# An antibody Fv at the surface of intraflagellar transport protein 122

Target sequence: MQEIYAIRWSPTGPGTNNPNQQLILASASFDSTVKLWDVELGKLLYSLNGHKDPVYSVAFSPNGEYLASGSLDKSMHIWSLKDGKIVKTYTGNGGIFEVCWNKEGDKLAACFANNTLCVLDFRM

Starting Fv sequences: VH: QVQLVQSGAEVKKPGASVKVSCKASGYTSGIARVNWMRQAPGQGLEWMGWILVGLGETTYADKFQGRVTFTLDTSISTAYMELSRLRSDDTAVYYCARLQIDLASVTVTWIWGQGTLVTVSS VL: DVVMTQSPLSLPVTLGQPASISCRSSQSLVYIDGDSLLHWYLQKPGQSPQLLIYEASNRASGVPDRFSGSGSGTDFTLKISRVEAEDVGVYYCMQILHRPYTFGQGTKLEIK

The two are predicted to dock like this:
Amino acid sequence: MQEIYAIRWSPTGPGTNNPNQQLILASASFDSTVKLWDVELGKLLYSLNGHKDPVYSVAFSPNGEYLASGSLDKSMHIWSLKDGKIVKTYTGNGGIFEVCWNKEGDKLAACFANNTLCVLDFRM
Amino acid sequence: QVQLVQSGAEVKKPGASVKVSCKASGYTSGIARVNWMRQAPGQGLEWMGWILVGLGETTYADKFQGRVTFTLDTSISTAYMELSRLRSDDTAVYYCARLQIDLASVTVTWIWGQGTLVTVSS
Amino acid sequence: DVVMTQSPLSLPVTLGQPASISCRSSQSLVYIDGDSLLHWYLQKPGQSPQLLIYEASNRASGVPDRFSGSGSGTDFTLKISRVEAEDVGVYYCMQILHRPYTFGQGTKLEIK
């Protein structure tokens, strides 16, 4: 049994890939995985494996097509939710405890263990 | 093991309301939804809707929209179904069924309550 | 509403013999991940329904391997390879893809 450090609902409504408010949840785990769930159906949709250490934070892009994950392994992965694959990785100098997207979905921010912040560009 | 214990049988007159409770005992963890079903005597099963534990978001089948309300008292791990403006064809055994997801152990379970007979007669 | 049609509605079976129950859906039950969202339940006399098969073919925990489910889309089958006395009851298929969730009429399995 592994601790869950963060959970996030996928974005819903117009302009997203989930306009009908399906109950889709992402989890960040001590076991180094990120999981996506359809909560209404109780189905595990993806187990996203790529981090080497606990995952502390997850964040959906505003339209729901991508997921960012931040880990003690000093990396942030950007996952495409169409196929569950990593499309980009950023590596910092310390563990990453928080990640977020800007409103447009073309930038990310990561908060590191040493209390520093990094703003990163993301292009499709 | 996890069990759901429902309130006892009820006899009601047409036009009244009934409130059936569904208490979870044992382990309750993760994310859960409580579904409500009913089964008229000698008949099959009919889904009434569900409530999401925690946030309290509900979905009602159209047939019951406006007459049924699902609520929660999370302090005692209990879900409630209230059906108003009862008619004789509402006589049935009412079941709660809990779908729960344990994110840490990656397990999904379905648990049914024992059923509550509600009889509507004049 | 999605109509779930079971056949037969009454199924007398000799102990130790196989049994087969059909369930047909008026609409496809295929979810976006390719799984068919069709469950099988057994309601033994005087009991609440218990889950046997989820997502068309997966046995629920504790269910003996003599129970199997097959099918996809609109046509589904539950099979019992060797019927035992404890298998008596009413079998229901249930779909959960389309709201409202709906059940088949039930198949009453009896030992003859």

The target sequence came from intraflagellar transport protein 122 homolog. The site centred on a short helical turn, V39, E40 and L41, flanked by strands bearing W9, L25, W37 and K43. The Fv's heavy chain covered the largely nonpolar surface around target W37, its light chain surrounded target L41 and K43, and both reached target E40.

All structures and binding effects described here were predicted by computation, not measured in a laboratory. Numbering is sequential along each chain and follows no antibody scheme. Each variant was compared with the current lead, initially the starting Fv.

## CDR-H3 and CDR-L2

Heavy-chain A104E produced predicted binding equivalent to that of the current lead. Alanine in CDR-H3 had touched target M1, whereas glutamate lay along M1, Q2 and E3, with a hydrogen bond between its backbone and that of Q2. Contacts with a possibly mobile chain end may have been worth little, and alanine stayed.

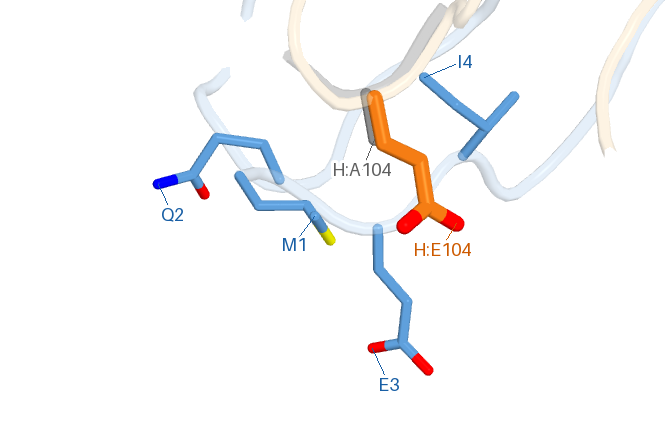
Heavy-chain A104E beside target M1 to I4, with the old side chain gray, the new one orange and target residues blue. The close-ups each come from a single predicted structure, whose polar contacts are dashed; the text counts only contacts that most of the models share.

Under light-chain E55Q, the computed affinity hardly moved. This CDR-L2 residue exchanged its salt bridge to target K43 for a hydrogen bond while still resting against the lysine. A neutral polar partner apparently sufficed, although the lead kept glutamate.

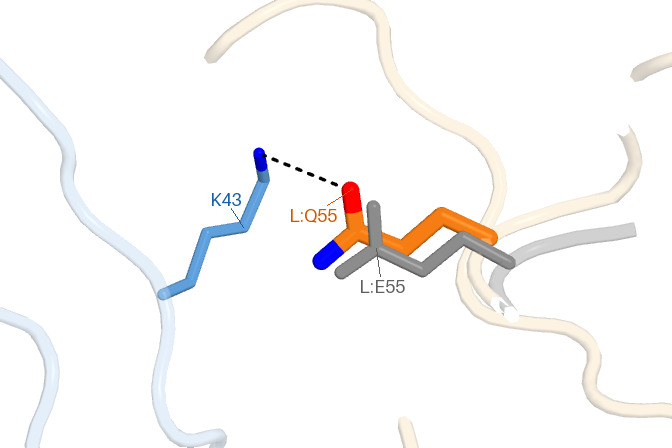
Light-chain E55Q beside target K43.

The heavy-chain S105R variant was predicted to bind about as strongly as the lead and was set aside. Serine in CDR-H3 had made no lasting contact, and even the long arginine only grazed target M1.

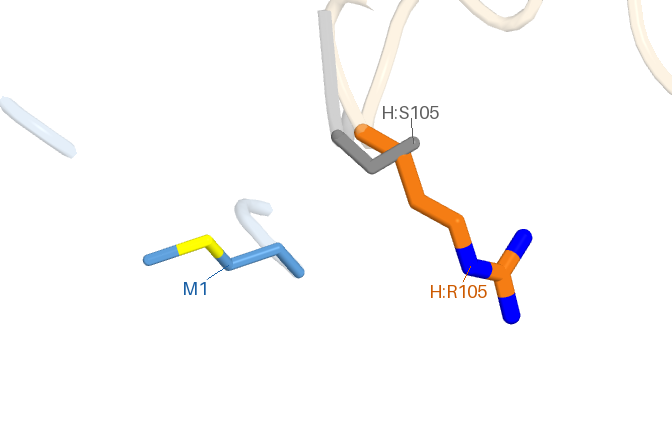
Heavy-chain S105R near target M1.

## The heavy-chain loops over target W9, W37 and E40

The modelled interaction of the heavy-chain L55K variant gained strength, making it the current lead. Leucine and lysine both lay against target W9 from CDR-H2. Lysine can offer an aromatic ring both a hydrocarbon stem and a positive charge, but the contacts alone did not explain the gain.

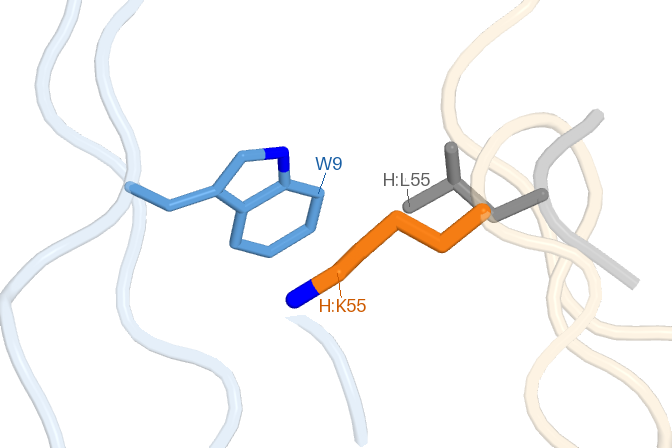
Heavy-chain L55K beside target W9.

Predicted affinity after heavy-chain R33W was reduced. Arginine in CDR-H1 had rested on target E40 and hydrogen-bonded to its backbone. Tryptophan lost that bond and spread across target L23, V39 and E40. Broader contact did not help, perhaps because the rigid ring fitted poorly, and the replacement was dropped.

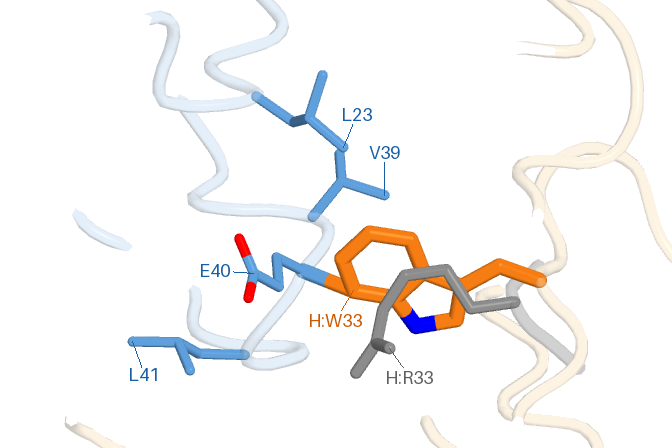
Heavy-chain R33W among target L23, V39, E40 and L41.

The Fv bearing heavy-chain I101V + A104Q was expected to hold the target far less well than the lead. In CDR-H3, I101 had contacted target W37, V39 and G42, and A104 had touched target Q2. The variant could not be placed reliably on the target, so its contacts were unknown. Shortening a central hydrophobic side chain was a plausible cause, but neither replacement was tested alone, and both were discarded.

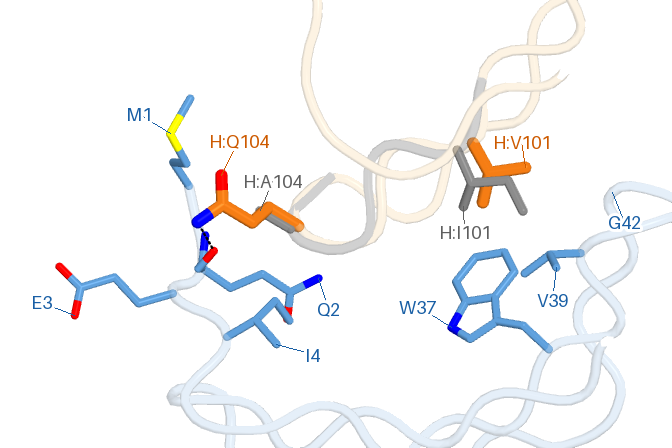
Heavy-chain I101V + A104Q with target M1 to I4, W37, V39 and G42.

Heavy-chain W50R produced looser predicted binding. Tryptophan in CDR-H2 had covered target L23 and E40, while arginine formed only a salt bridge with E40. The charge pair seemingly could not repay the lost aromatic packing, so tryptophan remained.

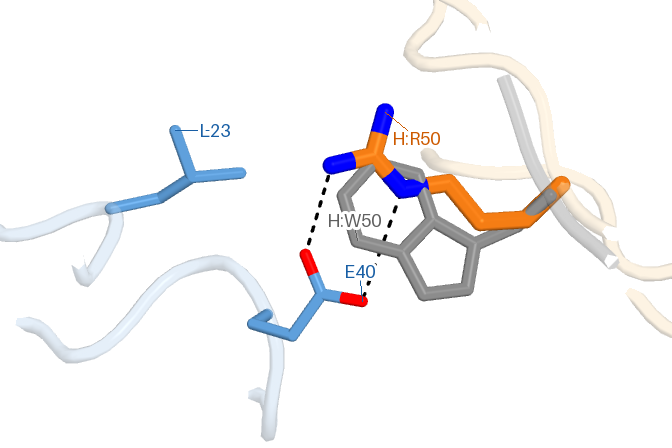
Heavy-chain W50R beside target L23 and E40.

## The helical turn and its surroundings

Under heavy-chain W110R + light-chain L37I, the computed affinity moved upward, and both joined heavy-chain L55K in the lead. In CDR-H3, tryptophan had made no consistent contact, whereas arginine hydrogen-bonded to the backbone of target L41. In CDR-L1, leucine had touched target L41, and isoleucine touched K43 as well. Light-chain Y101 also gained packing against target E40. Carbonyls at the end of a helix often suit a positively charged donor, but the gain could not be assigned to either replacement alone.

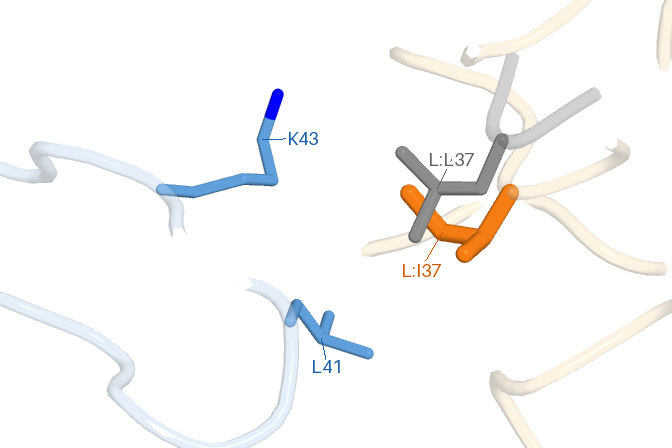
Light-chain L37I beside target L41 and K43.

The heavy-chain G54Q variant was expected to bind about as strongly as this new lead. Neither residue engaged the target steadily from this CDR-H2 position, which probably explained the indifference, and glycine was kept.

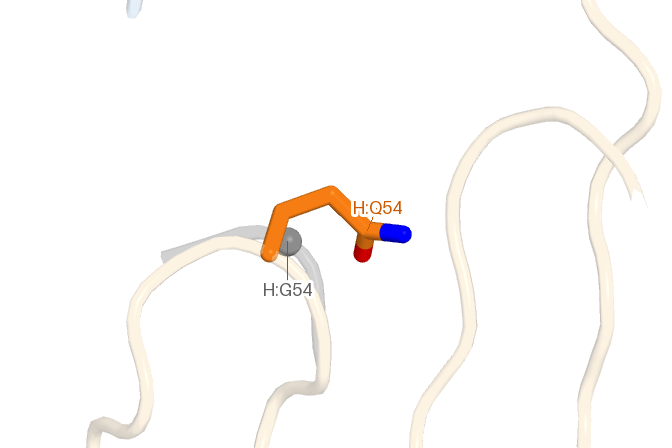
Heavy-chain G54Q, with no target residue near enough to be drawn.

The modelled interaction of the heavy-chain I31V variant roughly kept the strength of the lead. Isoleucine in CDR-H1 had spanned target L25 and V39, while the shorter valine reached only V39. The lost contact appeared dispensable, though isoleucine stayed.

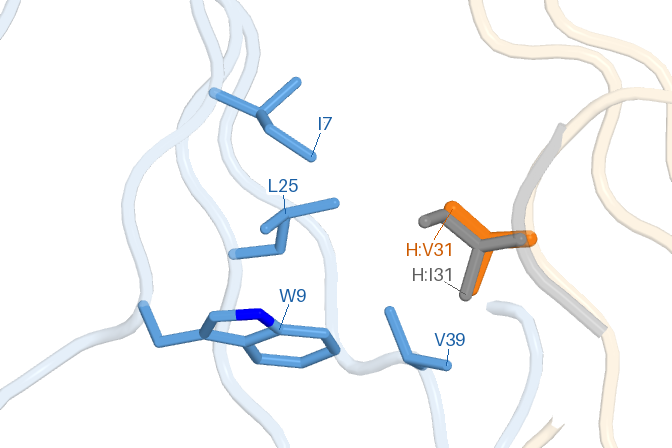
Heavy-chain I31V with target I7, W9, L25 and V39.

Predicted affinity after heavy-chain L52F + L99K was reduced. In CDR-H2, phenylalanine kept leucine's contact with target W9 but lost L23. In CDR-H3, leucine had rested on target G42, whereas lysine touched L41 and hydrogen-bonded to the E40 backbone. Heavy-chain W50 also parted from target L23, and heavy-chain K55 from target W9. Disturbed CDR-H2 packing or the cost of burying a charge could have been responsible, and neither replacement was retained.

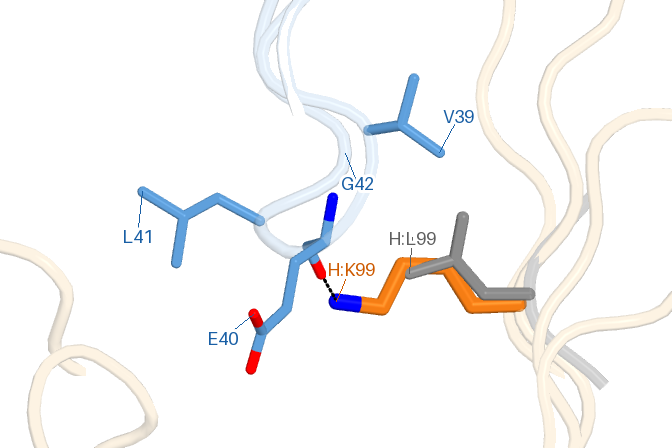
Heavy-chain L99K beside target V39, E40, L41 and G42.

## The light chain around target L41 and K43

The Fv bearing light-chain E55K was predicted to hold the target less well than the lead and was rejected. The glutamate's packing and salt bridge with target K43 gave way to a close approach of like charges. Since glutamine had been tolerated here, repulsion was a likelier cause than the missing bridge.

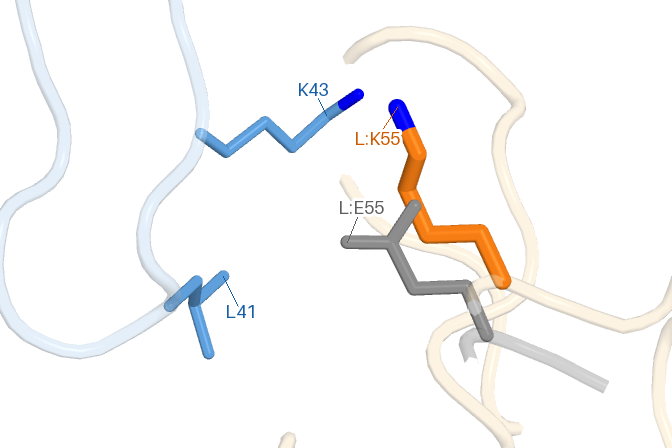
Light-chain E55K near target L41 and K43.

Light-chain I96T produced about equivalent computed binding. Isoleucine in CDR-L3 had leaned on target L41, which threonine merely brushed, and heavy-chain V108 lost contact with target W37. Other light-chain residues around target L41 may have cushioned the change, which was not carried forward.

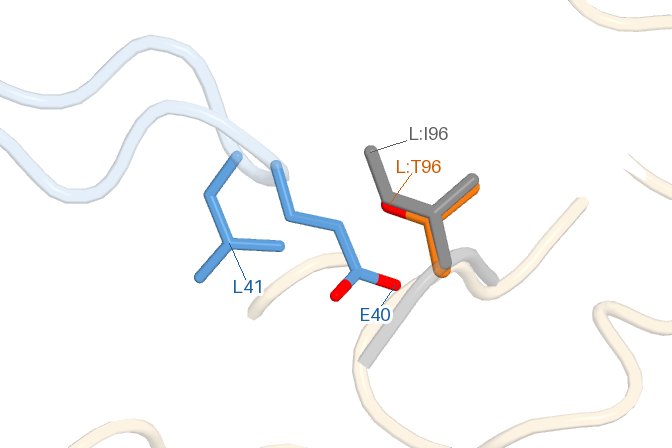
Light-chain I96T beside target E40 and L41.

Under light-chain D33W, predicted affinity stayed about level. The CDR-L1 salt bridge to target K43 was traded for packing against target Y46, while light-chain Y31 lost contact with target L45. Gains and losses may have cancelled, and aspartate remained.

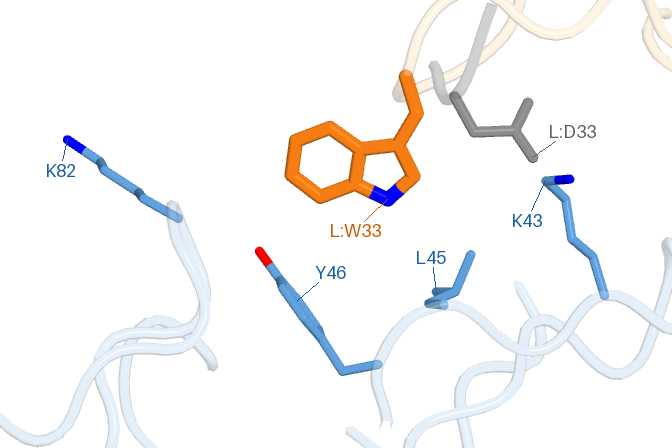
Light-chain D33W with target K43, L45, Y46 and K82.

## The heavy chain beside target L23 and E40

The heavy-chain E57I variant was predicted to bind about as strongly as the lead and was not adopted. Glutamate in CDR-H2 had only skimmed target Q21 and L23, and isoleucine made no persistent contact, so little seemed to be at stake.

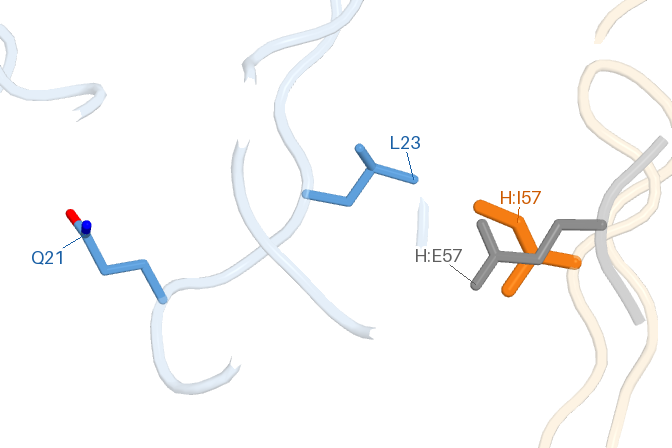
Heavy-chain E57I near target Q21 and L23.

The modelled interaction of the heavy-chain R33L variant gained strength over the lead, and the replacement was kept. Leucine in CDR-H1 still rested on target E40 but gave up arginine's hydrogen bond to its backbone. Tryptophan had lost the same bond and fared worse, which suggested that size and shape mattered more here, with a compact nonpolar side chain fitting best of those tried.

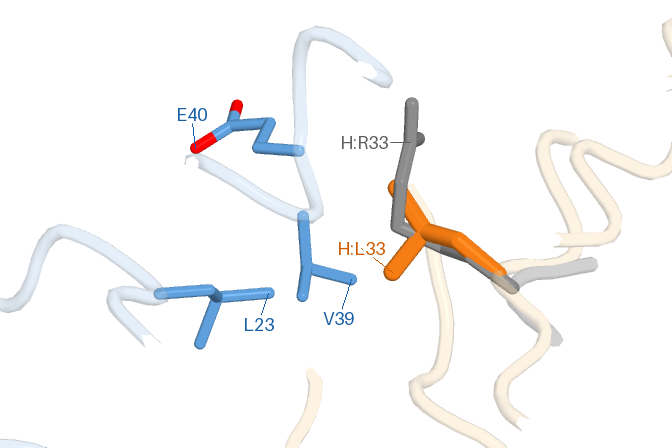
Heavy-chain R33L beside target L23, V39 and E40.

## The interface as a whole

The best design carried heavy-chain R33L + L55K + W110R and light-chain L37I, and its predicted binding was far better than that of the starting Fv.

Final Fv sequences: VH: QVQLVQSGAEVKKPGASVKVSCKASGYTSGIALVNWMRQAPGQGLEWMGWILVGKGETTYADKFQGRVTFTLDTSISTAYMELSRLRSDDTAVYYCARLQIDLASVTVTRIWGQGTLVTVSS VL: DVVMTQSPLSLPVTLGQPASISCRSSQSLVYIDGDSILHWYLQKPGQSPQLLIYEASNRASGVPDRFSGSGSGTDFTLKISRVEAEDVGVYYCMQILHRPYTFGQGTKLEIK

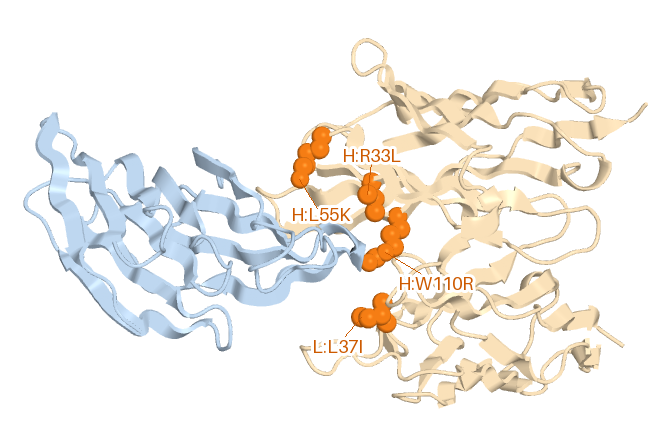
The final complex, with the target pale blue, the Fv pale orange and side chains that differ from the start as orange spheres.

The predictions favored hydrophobic cover over target W37, supplied by heavy-chain I101, L103, V106 and V108, although none was varied alone. Near target E40, they preferred compact leucine at heavy-chain 33 and aromatic tryptophan at 50, with light-chain R99 and Y101 as polar partners. They also favored lysine at heavy-chain 55 against target W9 and, as a pair around target L41, the hydrogen-bond donor heavy-chain R110 with nonpolar light-chain I37. Facing target K43, light-chain 55 could be acidic or neutral and polar.

They disfavored a positive charge at light-chain 55, a bulky ring at heavy-chain 33, arginine at heavy-chain 50, and the heavy-chain pairs I101V + A104Q and L52F + L99K. Extra contacts at the rim of the site brought no clear predicted benefit.